# Mutations at the interface between a minibinder and a Curvibacter S4 domain-containing protein

This site on the S4 domain-containing protein from Curvibacter posed a mixed chemical problem. A binder had to cover leucine, alanine and tryptophan side chains while accommodating the glutamines and positively charged residues among them. All structures and changes in binding described here came from computation, not measurement.

Target sequence: MNDPIRLSKHVADQAACSRREAELLIEGGWVKVNGQIVEEPQHRVSPGSDEVWVDPQARPESVPPATLLWYRPDPKTPCDAQALQGSAPISRFPVRVLKRHFTQQQAIAGLEGLATGLVVFTQDGRMRRRLLEDEAEIEQEFMLELPGQLTNEAIDQLAARLQQARLWPLVPVVGKVSLNARGPQGTRLRFALKASSAQGVLALCAQAGLRPQALRRTRLGRVGLTGLEPGQWRFMGPHEKF

Starting minibinder, 77 residues: GLEEVERMLDEAEDDDDAEWAAHVLYAVLFDMGEDYLEYLKEAWELIEEFAKKGPSEENAEELIKKLRELVEKAKAH

Predicted starting complex, target first:
Amino acid sequence: MNDPIRLSKHVADQAACSRREAELLIEGGWVKVNGQIVEEPQHRVSPGSDEVWVDPQARPESVPPATLLWYRPDPKTPCDAQALQGSAPISRFPVRVLKRHFTQQQAIAGLEGLATGLVVFTQDGRMRRRLLEDEAEIEQEFMLELPGQLTNEAIDQLAARLQQARLWPLVPVVGKVSLNARGPQGTRLRFALKASSAQGVLALCAQAGLRPQALRRTRLGRVGLTGLEPGQWRFMGPHEKF
Amino acid sequence: GLEEVERMLDEAEDDDDAEWAAHVLYAVLFDMGEDYLEYLKEAWELIEEFAKKGPSEENAEELIKKLRELVEKAKAH
């Protein structure tokens, strides 16, 4: 018999707060309707039939924009933040995961072709500007897998090519290549580069006649894959910086 | 040189082969020098386009076709 009303109106009445405060509580994931978190202030509820619970410890604060760090497990897996909703993030502490954390996400530091490893999604405009506009200043780390056991001479030649490399529009590549591991499955080289990309590493390899089996970005600035296994993701912490 | 790229394009079987051939073409054009800069730019644009579109049989076939056209233009230079 009760006509549905907006959840924001119901919460404002129930918690004796403003409509804006109610919207913030709902958007923050502090409100359950019939035991389920509802994040949409416009959601319709029927007073008297629907159970609306507001967490007594809730504060009506804006949800900060989220940055998501994902270990892309395979070069063919699309960079799609919505797909991350299907699994819990890696976290040392309980975290509240909201639907809005995955909306309007952009894969700012994406990976292409053969590349796996660290992908960044962000809703944060300052973070987006950092990754797009300061790219030349942010060091990236790549692990490259090559077949066979590369000689030290071949590695030295690749290092020399790196010092001469120019990527379109003929910008110098700044960085180093070094041996990371050599073993039964081949040679792993570590690249630490500024003003470059996964495509830049592939171009260097092509110039050296070295066809890679795999390429993985392991670090972007100060942020790496520590604590993540392939396919896993986590929130970027408030004190972390690229 | 360009002949190696043509062979790679003829032998390409999948998207990984196509992408690799694109990078080899870029490397060859870079070594050919200043007179080939417009072709070098085209090669890089093809690499970036393929990376954004993603791997697929259709995208690989399109890339191979465009790379052959670019090789022919560079040879006719």

The binder met the target mainly through its second and third helices. Each candidate was made from the best design so far and compared with it. Below, Lys76 and all residues numbered above 100 belong to the target, and the rest to the binder.

## Helix 2 and the end of helix 3

Predicted binding by the Asp16→Asn/Asp17→Met variant trailed that of the starting design. In helix 2, Asn16 gained packing against the target's Leu114 and a hydrogen bond to Arg211, but Met17 gave up the salt bridge to that arginine. Asp15 and Pro55 also lost hold of Lys76. Removing two negative charges beside basic target residues probably outweighed the gains.

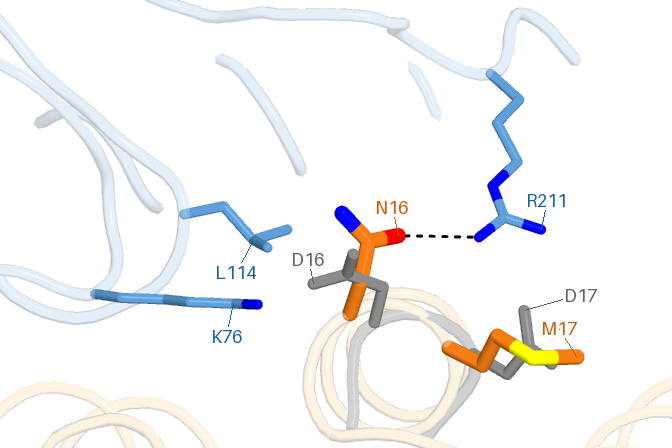
Asp16→Asn/Asp17→Met, with old side chains in gray, new ones in orange, and target residues Lys76, Leu114 and Arg211 in blue. In every panel, a dashed line is a polar contact in that particular model; some don't hold up in repeat predictions, and the text doesn't count them.

The Val24→Gln/Ile47→His variant, modelled with the target, appeared to be a far weaker binder. Position 24 only grazed Ala206 before and after. In helix 3, His47 kept the contact with Gln199, added a hydrogen bond to it and reached Leu114. However, Glu19 and His23 lost their hydrogen bonds to Gln199, and Tyr26 lost its bond to the Arg166 backbone. Either mutation may have disturbed the seating of helix 2.

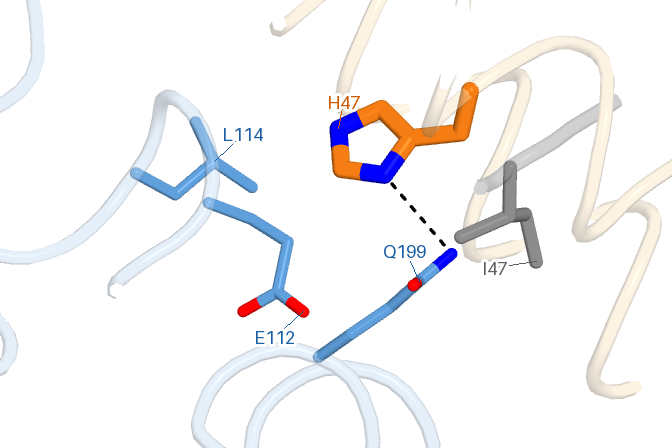
Ile47→His beside target residues Glu112, Leu114 and Gln199.

Against the starting design, Ala27→Arg/Ala51→Pro was predicted to be far weaker. Ala27 had rested against Ala206 and Gln207, and Ala51 against Glu112 and Gln199. The candidate could not be placed reliably, so its contacts were unknown. Arginine may have crowded a close approach, or proline may have distorted helix 3.

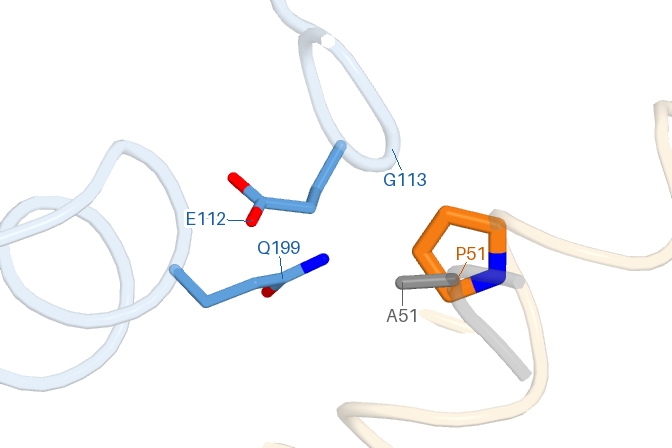
Ala51→Pro near target residues Glu112, Gly113 and Gln199.

Once Asp17→Phe/Trp20→Glu was introduced, the computed interaction weakened sharply, and no dependable binding arrangement emerged. Trp20 had covered the target's Cys205, Ala206, Leu210, Arg211 and Pro212, a largely nonpolar patch for which glutamate would be a poor match. Phe17 also removed a charged partner for Arg211, so either mutation could have contributed.

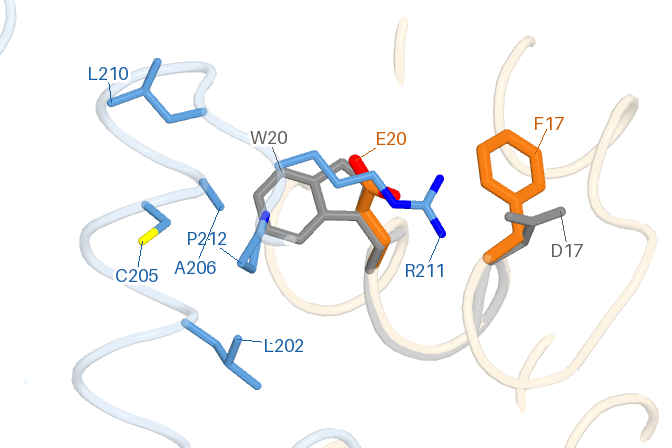
Asp17→Phe/Trp20→Glu laid onto the earlier design's pose, with target residues Leu202, Cys205, Ala206, Leu210, Arg211 and Pro212.

## The edge around the target's Leu114

The Asp16→Phe variant's predicted engagement with the target remained about steady. Where aspartate had only brushed Leu114 and Arg211, the ring lay against both and against Pro212. His23 added packing with Gln199 and a hydrogen bond to the Ala203 backbone. The contacts did not explain the lack of benefit, and the mutation was not kept.

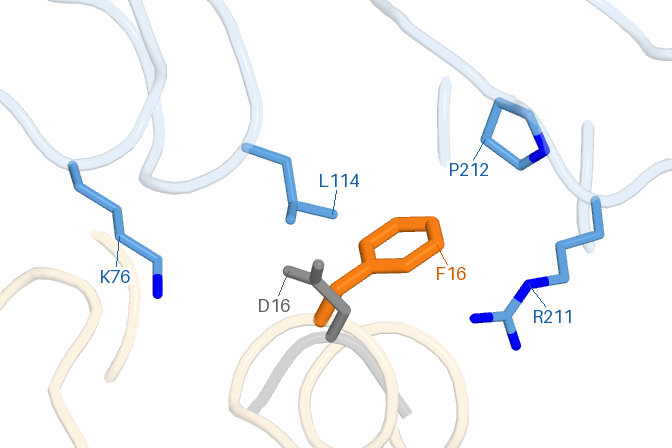
Asp16→Phe with target residues Lys76, Leu114, Arg211 and Pro212.

Computed binding by the Glu19→His variant resembled that of the starting design. Histidine preserved this helix 2 position's hydrogen bond to Gln199 and added contact with Leu114. Either polar side chain could apparently partner the glutamine, and Glu19 stayed.

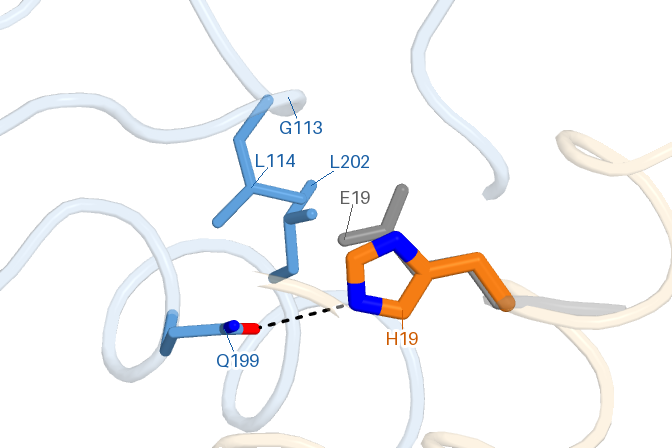
Glu19→His with target residues Gly113, Leu114, Gln199 and Leu202.

## The target's Trp168 loop and the neighbouring helix

In the modelled complex, the Phe30→Leu variant seemed a stronger binder. Phenylalanine, in helix 2, had leaned on Arg166 and Leu170, whereas leucine only skimmed them and Gln207. Meanwhile the binder's Trp44 exchanged contact with Leu167 for Ala203. The smaller side chain may have let the helices settle more comfortably beside the loop. This candidate became the best design so far.

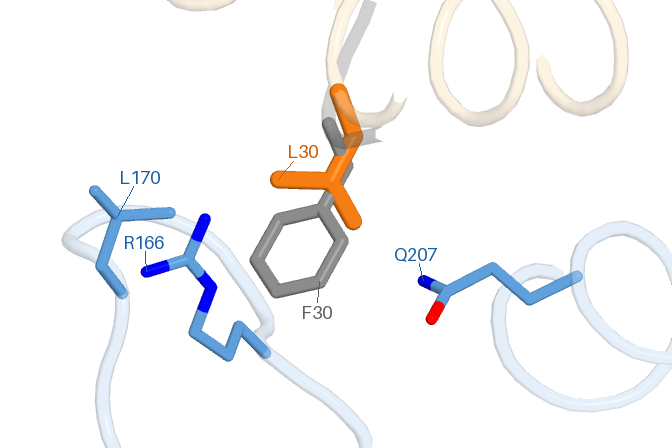
Phe30→Leu with target residues Arg166, Leu170 and Gln207.

Compared with the Leu30 design, Asp16→Tyr/Trp44→Met was predicted to be weaker. In helix 3, Trp44 had spanned Trp168, Gln199 and Ala203, but methionine reached only Trp168. Tyr16 lay against Leu114 and Arg211 and bonded to the Pro212 backbone, replacing a backbone hydrogen bond to Arg211. Glu19 shifted to the Gly113 and Leu114 backbone, both it and His23 stopped bonding to Gln199, and Trp20 lost Leu210. Losing the broad indole at position 44 was a plausible cause, though it was not tested alone.

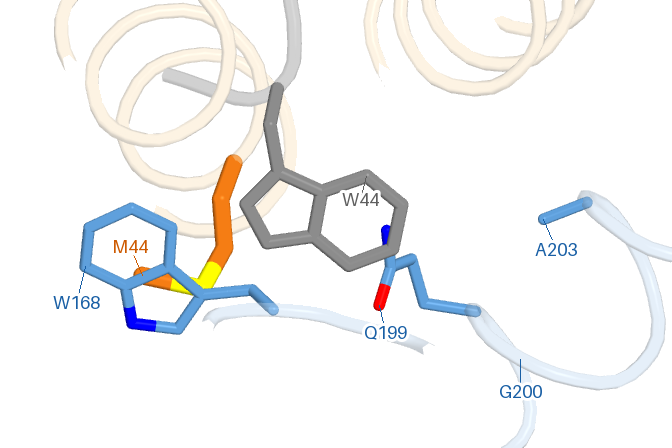
Trp44→Met with target residues Trp168, Gln199, Gly200 and Ala203.

With His23→Asn/Tyr26→Phe in helix 2, the modelled interaction weakened greatly. Asn23 kept only Leu202, giving up histidine's contacts with Gln199 and Ala203. Phe26 lay against Trp168 and Ala203 but lacked the hydroxyl that had bonded to the Arg166 and Trp168 backbone. New contacts elsewhere, including a hydrogen bond from Asp31 to Gln207, apparently could not make up for these losses.

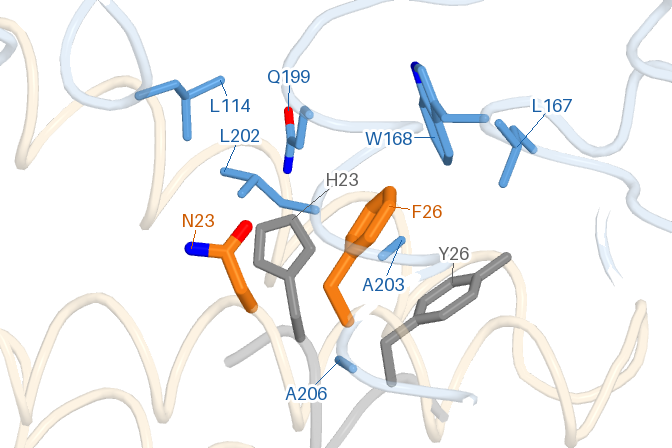
His23→Asn/Tyr26→Phe with target residues including Trp168, Gln199, Leu202 and Ala203.

The Leu40→Trp variant's engagement with the target was expected to fade. Leucine in helix 3 had touched Trp168, while tryptophan met Leu170 instead. Tyr26 gained contact with Ala203, but Trp44 lost it, and Glu19 and His23 lost their hydrogen bonds to Gln199. The added bulk may have shifted the binder, so Leu40 stayed.

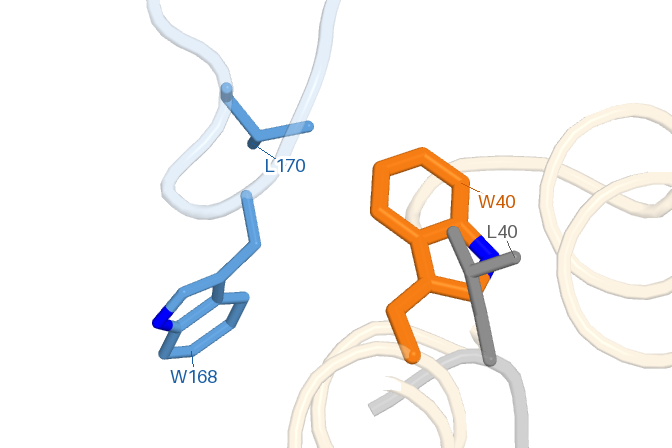
Leu40→Trp with target residues Trp168 and Leu170.

## The target's Gln199 helix and its flanks

Predicted binding by Asp16→Phe, now combined with Leu30, resembled that of the best design so far. The ring kept contact with Leu114 and traded a backbone hydrogen bond to Arg211 for packing against Arg211 and Pro212. Glu19 gained a bond to the Leu114 backbone. The exchange appeared even and was not adopted.

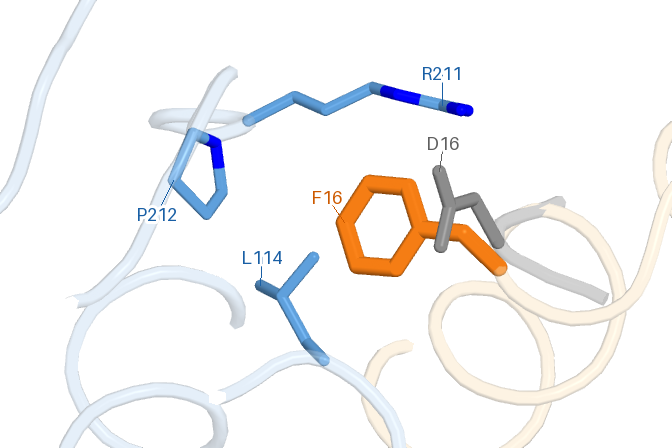
Asp16→Phe with target residues Leu114, Arg211 and Pro212.

The His23→Phe/Glu48→Leu variant, modelled with the target, appeared to bind more strongly. Phe23 retained histidine's packing against Gln199, Leu202 and Ala203 without its hydrogen bond. In helix 3, Leu48 reached Gln199, where glutamate had made no lasting contact. Tyr26 gained Ala203, while Glu19 and Ala51 lost their contacts with Gln199. Nonpolar packing around this glutamine could seemingly replace hydrogen bonds to it, although neither mutation was isolated. Both were carried forward with Leu30.

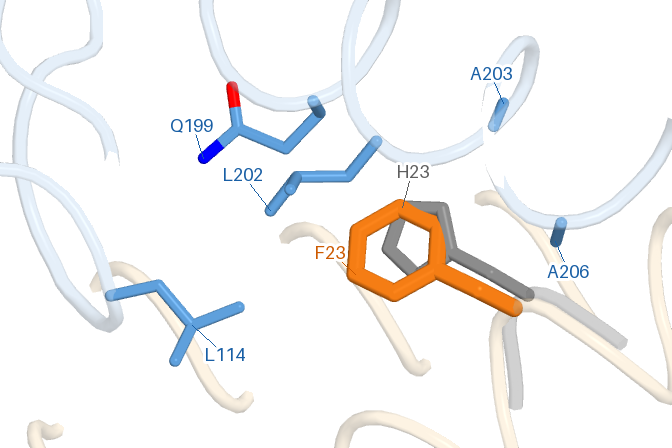
His23→Phe with target residues Leu114, Gln199, Leu202, Ala203 and Ala206.

Against this new best design, Asp15→Phe/Leu37→Val was computed to be about equivalent. Phe15 lost the salt bridge to Lys76 and found no stable partner. Val37 settled against Trp168, which leucine had only grazed. A loss in helix 2 may have offset a gain in helix 3, or both may have mattered little. Neither was kept.

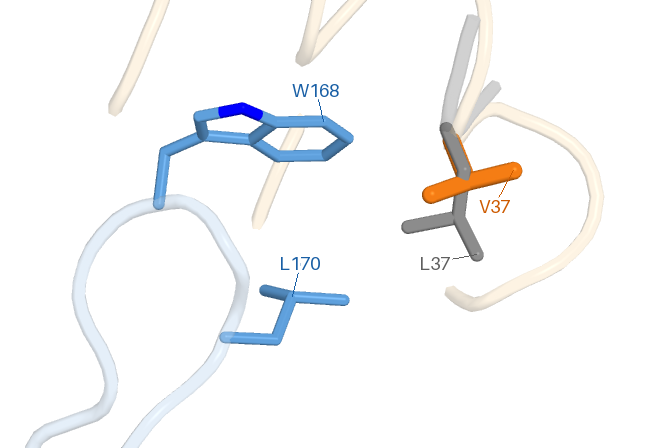
Leu37→Val with target residues Trp168 and Leu170.

Once Asp16→Phe was introduced alongside Phe23, Leu30 and Leu48, the predicted interaction persisted essentially unaltered. Packing against Leu114, Arg211 and Pro212 replaced the backbone hydrogen bond to Arg211. Covering this edge with a ring again seemed to offer no net advantage, and Asp16 remained.

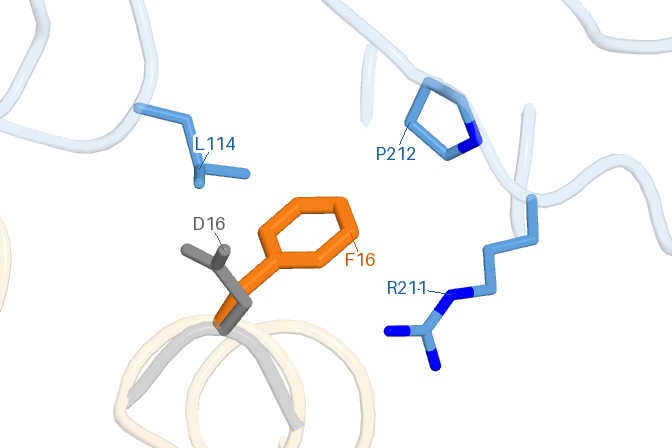
Asp16→Phe beside target residues Leu114, Arg211 and Pro212.

The Ala27→Ser variant's modelled engagement held about steady. Serine sat against Ala206 and Gln207 as alanine had, although Leu30 lost its contact with Gln207. Serine was probably small enough to fit, but its hydroxyl gained no hydrogen bond to the target, and alanine was retained.

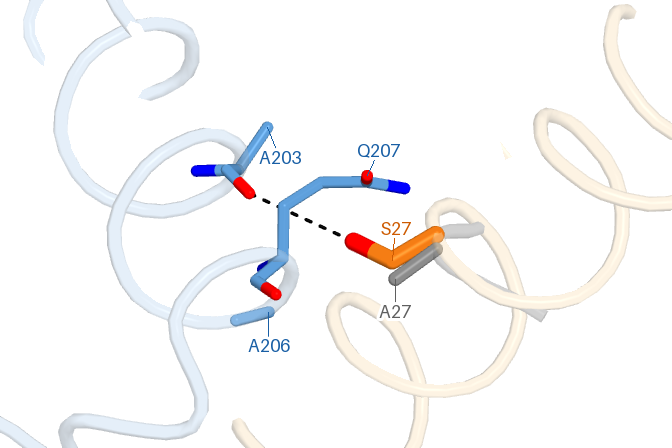
Ala27→Ser with target residues Ala203, Ala206 and Gln207.

## The whole interface

The best design overall carried His23→Phe/Phe30→Leu/Glu48→Leu. Its interface was modelled with confidence, and it was predicted to bind far better than the starting design.

Final sequence: GLEEVERMLDEAEDDDDAEWAAFVLYAVLLDMGEDYLEYLKEAWELILEFAKKGPSEENAEELIKKLRELVEKAKAH

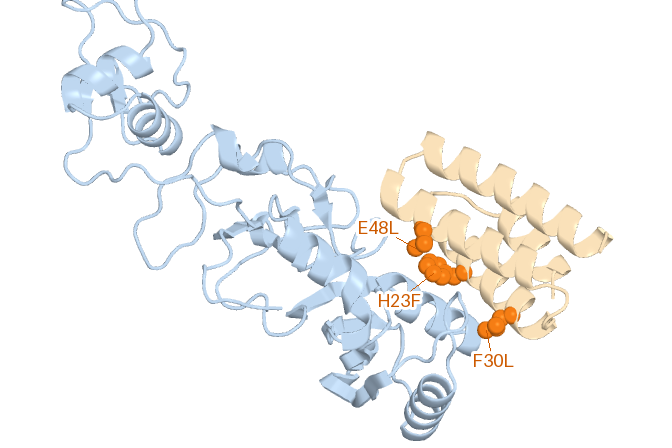
The final complex, with the target in pale blue, the binder in pale orange, and the side chains changed by His23→Phe/Phe30→Leu/Glu48→Leu as orange spheres.

The predictions favored nonpolar coverage of the target helix from Gln199 to Gln207. In the best design, the binder's Trp20 covered the patch around Cys205 and Pro212, while Phe23, Trp44, Ile47 and Leu48 gathered around Gln199. Position 27 suited a small residue, alanine or serine. Beside the target's Trp168 loop, leucine was preferred to the aromatic residues compared at positions 30 and 40, and Tyr26 supplied a hydrogen bond to the backbone. Acidic Asp17 paired with the target's Arg211, whereas the salt bridge from Asp15 to Lys76 appeared more dispensable.

The predictions also argued against removing the large rings at 20 and 44, the charge at 17 or the hydroxyl at 26, and against Asn23, Gln24, Arg27, His47 and Pro51, though each of these was tested only in a pair. Extra contacts alone were not enough, as phenylalanine at position 16 repeatedly added packing without improving predicted binding.